# Designing a minibinder against an antirestriction protein

A glutamate on a helix of our target, an antirestriction protein, faces a cluster of polar side chains from a 65-residue minibinder. Every structure and binding effect described here is computed, not measured.

Target sequence: MDSQVIIDQLNREVKDKTLLIRLHNLQNGTDIWIDGLCWRLYDFDLVDYFKEEFGIEIDLPLSFDVLKSDNDFINEVCFGKVFKQQVYDDVNGLLVNYSEDAIREGLDLGVSAENFAEAYKGHYANFISFATGIFDELERPELPERYRDWIDYEKYAECLEQQYYFANGHVFDATYL

Starting binder: GLSEEEREELRTILRKIVRKEFRKVAEEYSKKLKGADGKERGELIQEFIAIADVFKEIMKAIKAL

A model of the two together, with the target as the first chain:
Amino acid sequence: MDSQVIIDQLNREVKDKTLLIRLHNLQNGTDIWIDGLCWRLYDFDLVDYFKEEFGIEIDLPLSFDVLKSDNDFINEVCFGKVFKQQVYDDVNGLLVNYSEDAIREGLDLGVSAENFAEAYKGHYANFISFATGIFDELERPELPERYRDWIDYEKYAECLEQQYYFANGHVFDATYL
Amino acid sequence: GLSEEEREELRTILRKIVRKEFRKVAEEYSKKLKGADGKERGELIQEFIAIADVFKEIMKAIKAL
């Protein structure tokens, strides 16, 4: 049986899947496309999978790319990167709690998904608004009411400035950058 | 008992069954994921991962036969 004919059929069958992974052989240029949801099981026994299901002897080594998903945001943040199943899972998991804009900013800064909950402090109109919120939560309750008009939020923000990264309204703890 | 050749033949049969059932699950989640974004998408992926982990444990058990 001609392995290339079988591979060509497989590649046609996965076109409309919600996640496409490319297995690329760097020596001969052969591409095999796999349904990325199924990949979770197939990567465990890849050689056995192709041999047992299709009678194909695949050549190693292969590189793995995520080239396409059904989601524009995932395509934006994963396009052109070496596929790591954990990265796909982490980004989709972050969507449970964070906006696409927040995730984009954090990933661009190198914040890991693992640290995202600790790193991301929220969305604010400006850095002084963020600093004011922190002061009012942590410091203001310790002050007598008569000192309320003496608070210099601008100076407090200056003191915090080196501990955080602020861009496009999003605040990240610099410790996790 | 079974020869190593008979054991490997059994492993092949079991792997094919498990892969077939997993493809059904993957197709179900592929349908749910179309049109899902934000929190809903994240939750669907987490559900799928939990199921896929069970299938991986089954594949490991087959390997150990």

Each mutant edits the best binder so far, called the parent sequence, and is compared with it.

## Mutant 1: I45M

What does I45M do in the binder's second helix?

Result: It scores level with the parent sequence and is set aside. Ile45 packs against the target's Tyr88 and Asn92. The longer methionine also reaches target Leu37, to no apparent benefit.

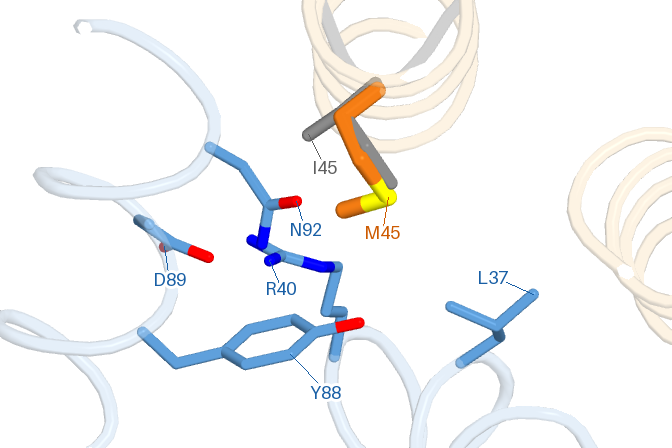
I45M near target Leu37, Tyr88 and Asn92, with the old side chain gray, the new one orange and target residues blue. Throughout, dashed lines are the polar contacts of just the one model drawn; the discussion ignores those that don't recur across predictions.

## Mutant 2: A26I/L33S

How does A26I/L33S, in the first helix, fare?

Result: The mutant scores below the parent sequence and is dropped. Ile26 presses on the target's Leu37 and Cys38, which alanine only grazed, but Ser33 gives up leucine's packing on target Thr18 and Leu37. That loss may outweigh the gain, though neither edit is tested alone.

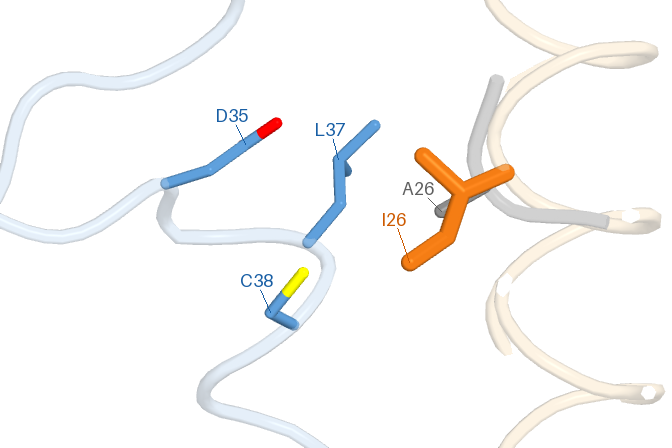
A26I beside target Asp35, Leu37 and Cys38.

## Mutant 3: F22M

What follows from F22M, midway along the first helix?

Result: Predicted binding is essentially unchanged, and the parent sequence stays. Phe22 lies against the target's Cys38 and Leu41; methionine keeps only Leu41. A new salt bridge from binder Arg23 to target Glu53 may offset this and some packing lost along the second helix.

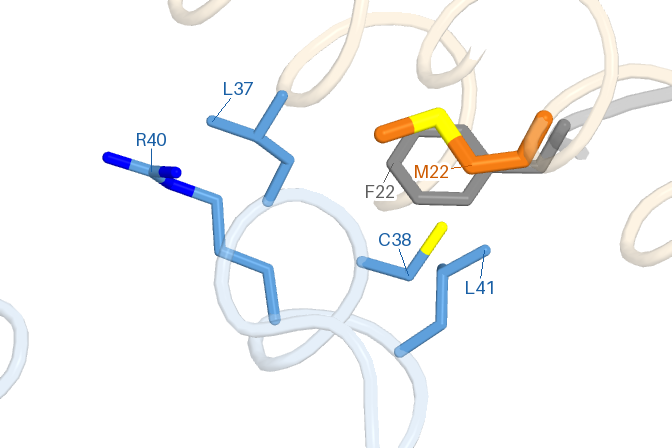
F22M with target Leu37, Cys38 and Leu41.

## Mutant 4: K63F

What does K63F do near the binder's C-terminus?

Result: The score hardly moves, so Lys63 remains. Phenylalanine packs on the target's Phe44, which lysine only brushed. Binder Met59 loses its contact with that ring, suggesting an even trade.

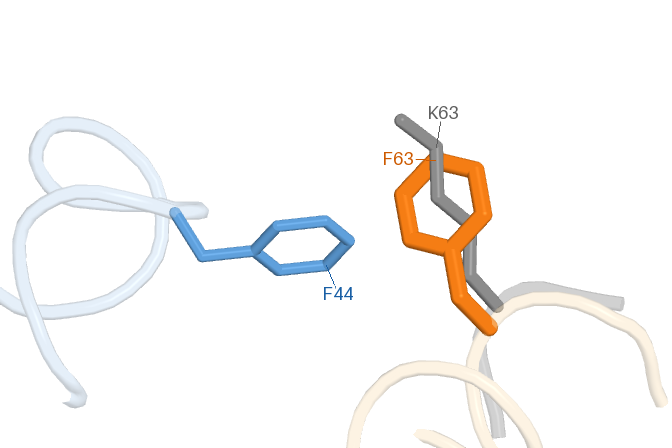
K63F next to target Phe44.

## Mutant 5: R15Q/I49W

How does R15Q/I49W, one edit per helix, compare?

Result: It is predicted to bind more weakly and is discarded. Neutral Gln15 cannot make arginine's salt bridge to the target's Glu52. Trp49 meets target Arg40 and Asp89 as isoleucine did, while binder Ile45 leaves target Tyr88. Lost charge, added bulk or both could be responsible.

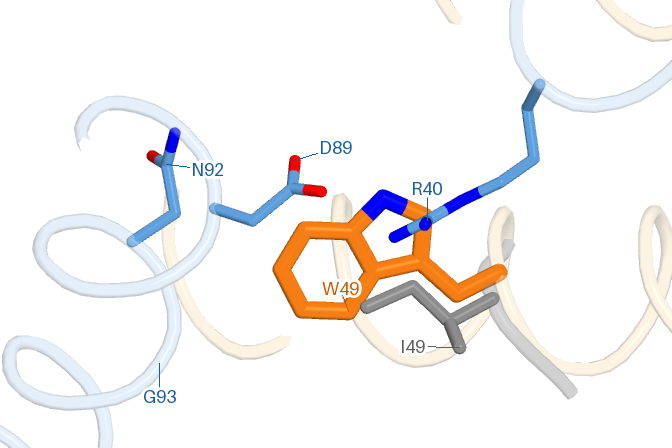
I49W among target Arg40, Asp89, Asn92 and Gly93.

## Mutant 6: I45M/Q46M

What happens with I45M/Q46M, neighbors in the second helix?

Result: This mutant scores above the parent sequence and replaces it. Met45 again adds the target's Leu37 to its packing. Met46 settles on target Gly93, which glutamine scarcely reached; glycine leaves backbone exposed for a flexible, nonpolar side chain to cover. Because I45M alone was neutral, the gain probably comes from Q46M or the pairing.

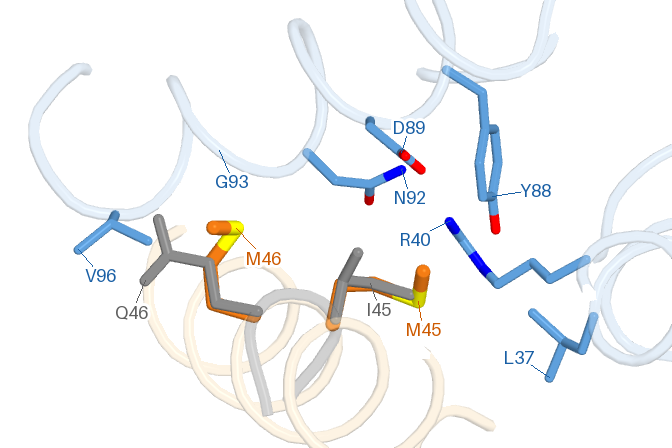
I45M/Q46M with target Leu37, Tyr88, Asn92 and Gly93.

## Mutant 7: R23K

What is the effect of R23K in the first helix?

Result: The two sequences score alike, and Arg23 stays. Arginine only skims the target's Cys38, Tyr42 and Glu53. Lysine keeps the charge and skims the first two, so little is at stake.

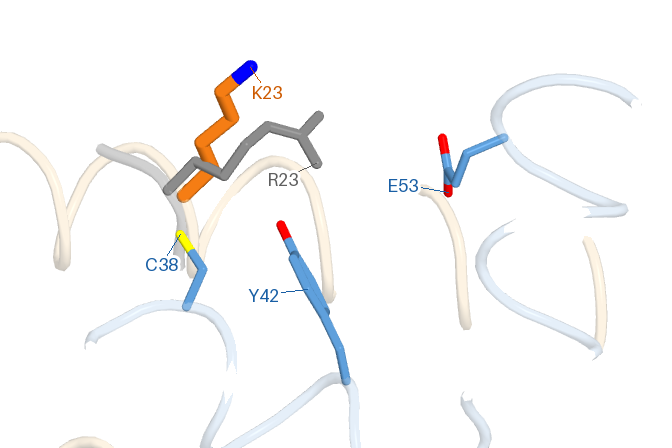
R23K near target Cys38, Tyr42 and Glu53.

## Mutant 8: K39L/R41W

How does K39L/R41W, at the start of the second helix, perform?

Result: No real change in binding is predicted, and neither edit is kept. Leu39 rests on the target's Val96, as lysine did. Arg41 forms a salt bridge with target Asp70 and hydrogen bonds with Tyr88 and Asn92. Of these, tryptophan keeps only the Asn92 bond, perhaps compensating by packing on target Thr18, Asn71 and Ile74.

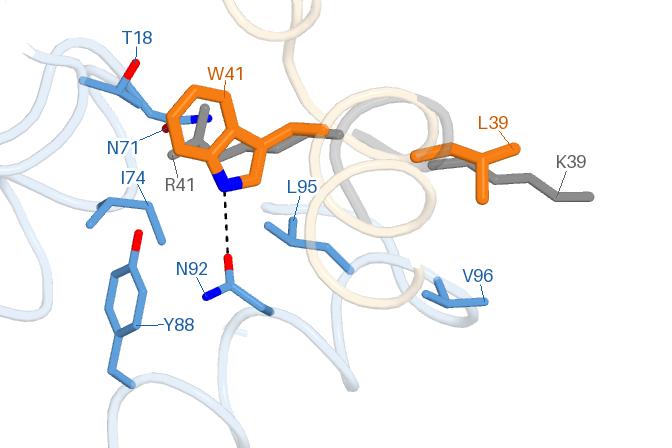
K39L/R41W with target Thr18, Asn71, Ile74 and Val96.

## Mutant 9: E43K/K56L

What does E43K/K56L do along the second helix?

Result: It ties with the parent sequence, which stays. Lys43 largely loses glutamate's packing on the target's Val96. Position 56 moves from target Arg40 to Leu41 and Phe44, natural partners for leucine. These shifts may cancel.

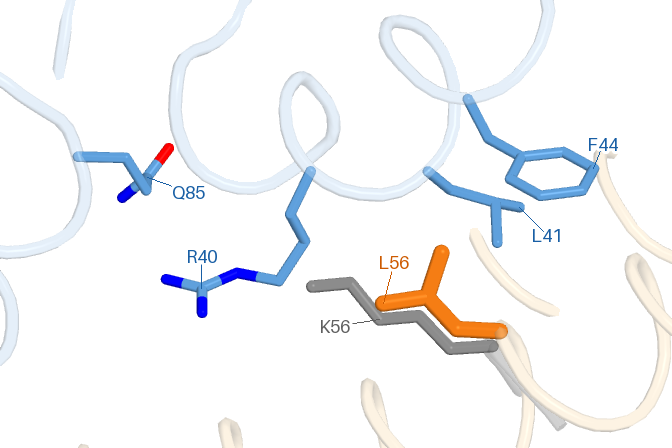
K56L beside target Arg40, Leu41 and Phe44.

## Mutant 10: E8M

How does E8M, early in the first helix, fare?

Result: Predicted binding stays about the same, and the edit is left behind. Glu8 sits near the target's like-charged Glu52, whereas methionine finds no lasting partner. Any repulsion seems minor, perhaps softened by the binder's nearby positive charges.

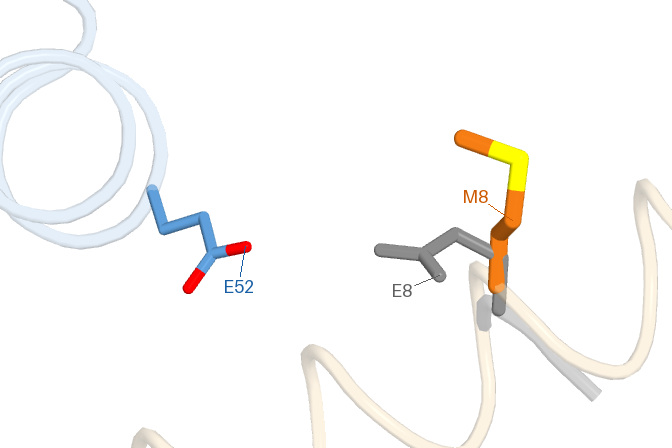
E8M near target Glu52.

## Mutant 11: G42N/F48Q

What comes of G42N/F48Q in the second helix?

Result: The mutant scores far below the parent sequence and is rejected. Gly42 makes only glancing contact with the target's Asn92, Leu95 and Val96. Asparagine hydrogen-bonds to the Leu95 backbone, but binder Lys39 loses target Val96. Polar Gln48 keeps phenylalanine's contact with target Leu37 but not with Arg40. Crowding at 42, the missing ring at 48 or both may be costly.

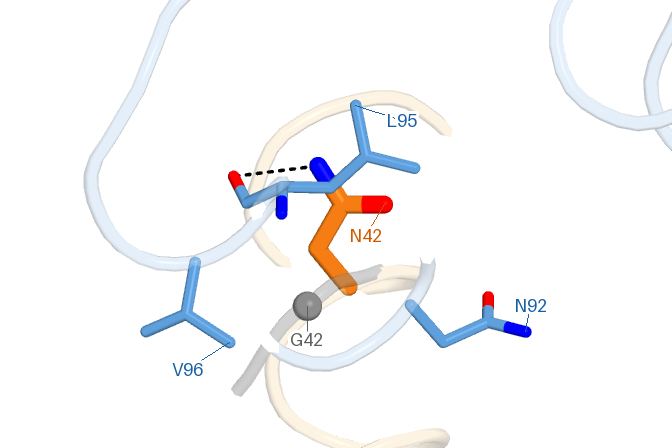
G42N facing target Asn92, Leu95 and Val96.

## Mutant 12: G42L

What does G42L do in the second helix?

Result: Weaker binding is predicted, so Gly42 stays. Leucine packs on the target's Gly93 and Val96, yet binder Lys39 loses Val96, and binder Asp37 and Arg41 lose target Asn71. The added side chain probably displaces its neighbors.

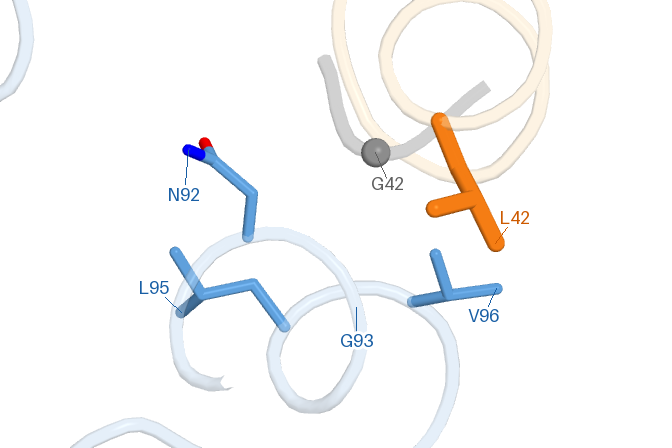
G42L with target Asn92, Gly93 and Val96.

## Mutant 13: K16Y/A52W

How does K16Y/A52W, an aromatic residue in each helix, compare?

Result: It scores about even and is not carried forward. Tyr16 gives up lysine's packing on the target's Glu52 and the hydrogen bond to its backbone. Trp52 extends alanine's contact with target Arg40 to Leu41, possibly balancing that loss.

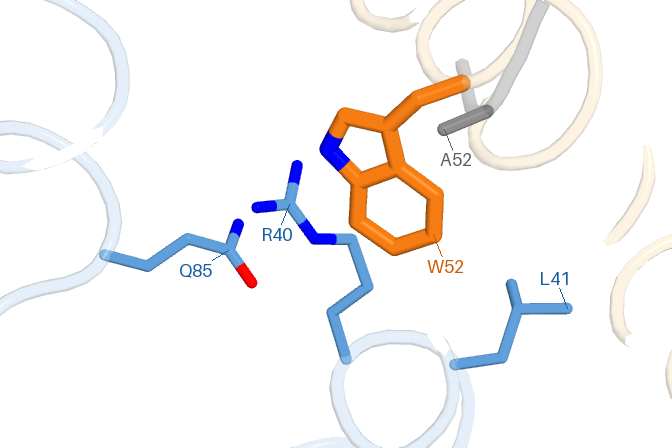
A52W beside target Arg40, Leu41 and Gln85.

## Mutant 14: R41Y

What does R41Y do near the start of the second helix?

Result: The mutant is predicted to bind more tightly and becomes the parent sequence. Tyrosine gives up arginine's links to the target's Asp70, Asn92 and Leu95, but packs on Asn71 and Ile74 while hydrogen-bonding to Tyr88. Nearby, the backbone of binder Gly38 gains a hydrogen bond to target Glu100. Combining ring packing with the Tyr88 bond may be the advantage: arginine lacks the ring, and tryptophan, tried only with K39L, lacks the bond.

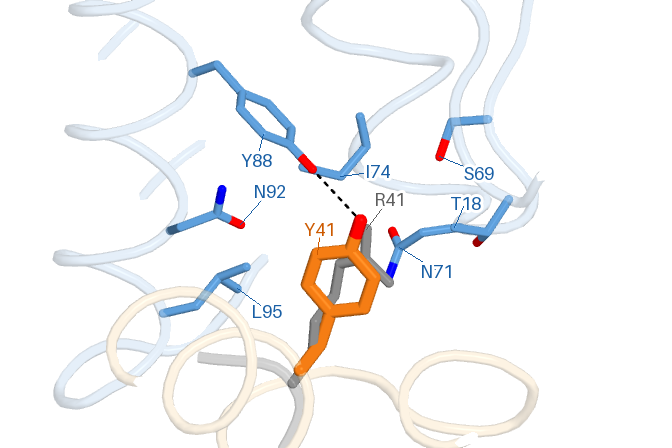
R41Y among target Asn71, Ile74 and Tyr88.

## Mutant 15: G42T

What is the effect of G42T, next to binder Tyr41?

Result: Much weaker binding is predicted, and glycine is retained. Threonine packs on the target's Asn92 and Val96, but binder Tyr41 comes away from target Asn71 and Ile74, and the Gly38 bond to target Glu100 disappears. Every replacement for Gly42 costs neighboring contacts, suggesting too little room for these side chains.

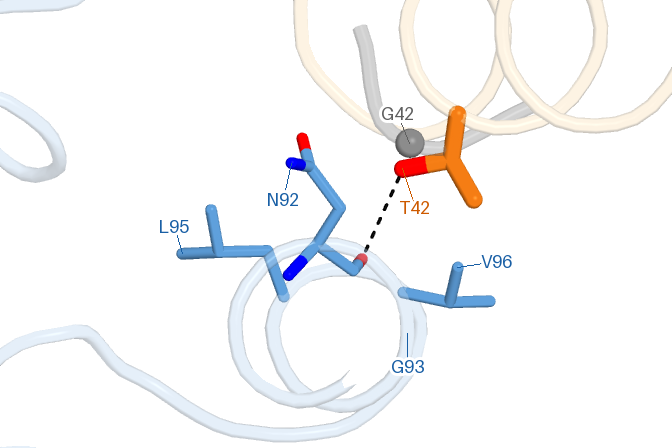
G42T facing target Asn92, Leu95 and Val96.

## What this target wants

The best design, R41Y/I45M/Q46M, scores far above the starting binder, and its interface is predicted with confidence.

Final binder: GLSEEEREELRTILRKIVRKEFRKVAEEYSKKLKGADGKEYGELMMEFIAIADVFKEIMKAIKAL

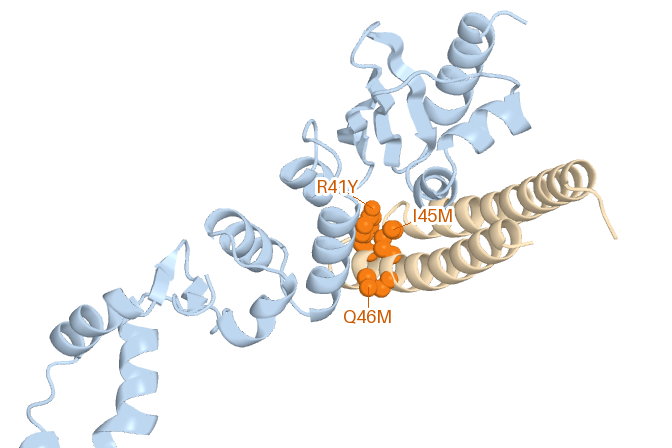
The whole final complex, with the target pale blue, the binder pale orange and side chains that differ from the start as orange spheres.

The predictions favor a close fit at the start of the binder's second helix: tyrosine at 41 against target Asn71, Ile74 and Tyr88, glycine at 42, and methionines at 45 and 46 covering target Leu37, Tyr88, Asn92 and Gly93.

In the model, nonpolar binder residues carry much of the remaining interface. Phe48 and Ile49 lie on target Arg40, Leu33 on Leu37, Phe22 on Leu41, and Met59 on Phe44. Positive side chains at binder positions 15, 16 and 19 suit the acidic patch around target Glu52.

The clearest thing to avoid is replacing Gly42. Polar residues at 33 or 48, and losing Arg15, also look unfavorable, though each is tested only alongside another edit. Added packing brings no predicted gain in several mutants that also give up existing contacts.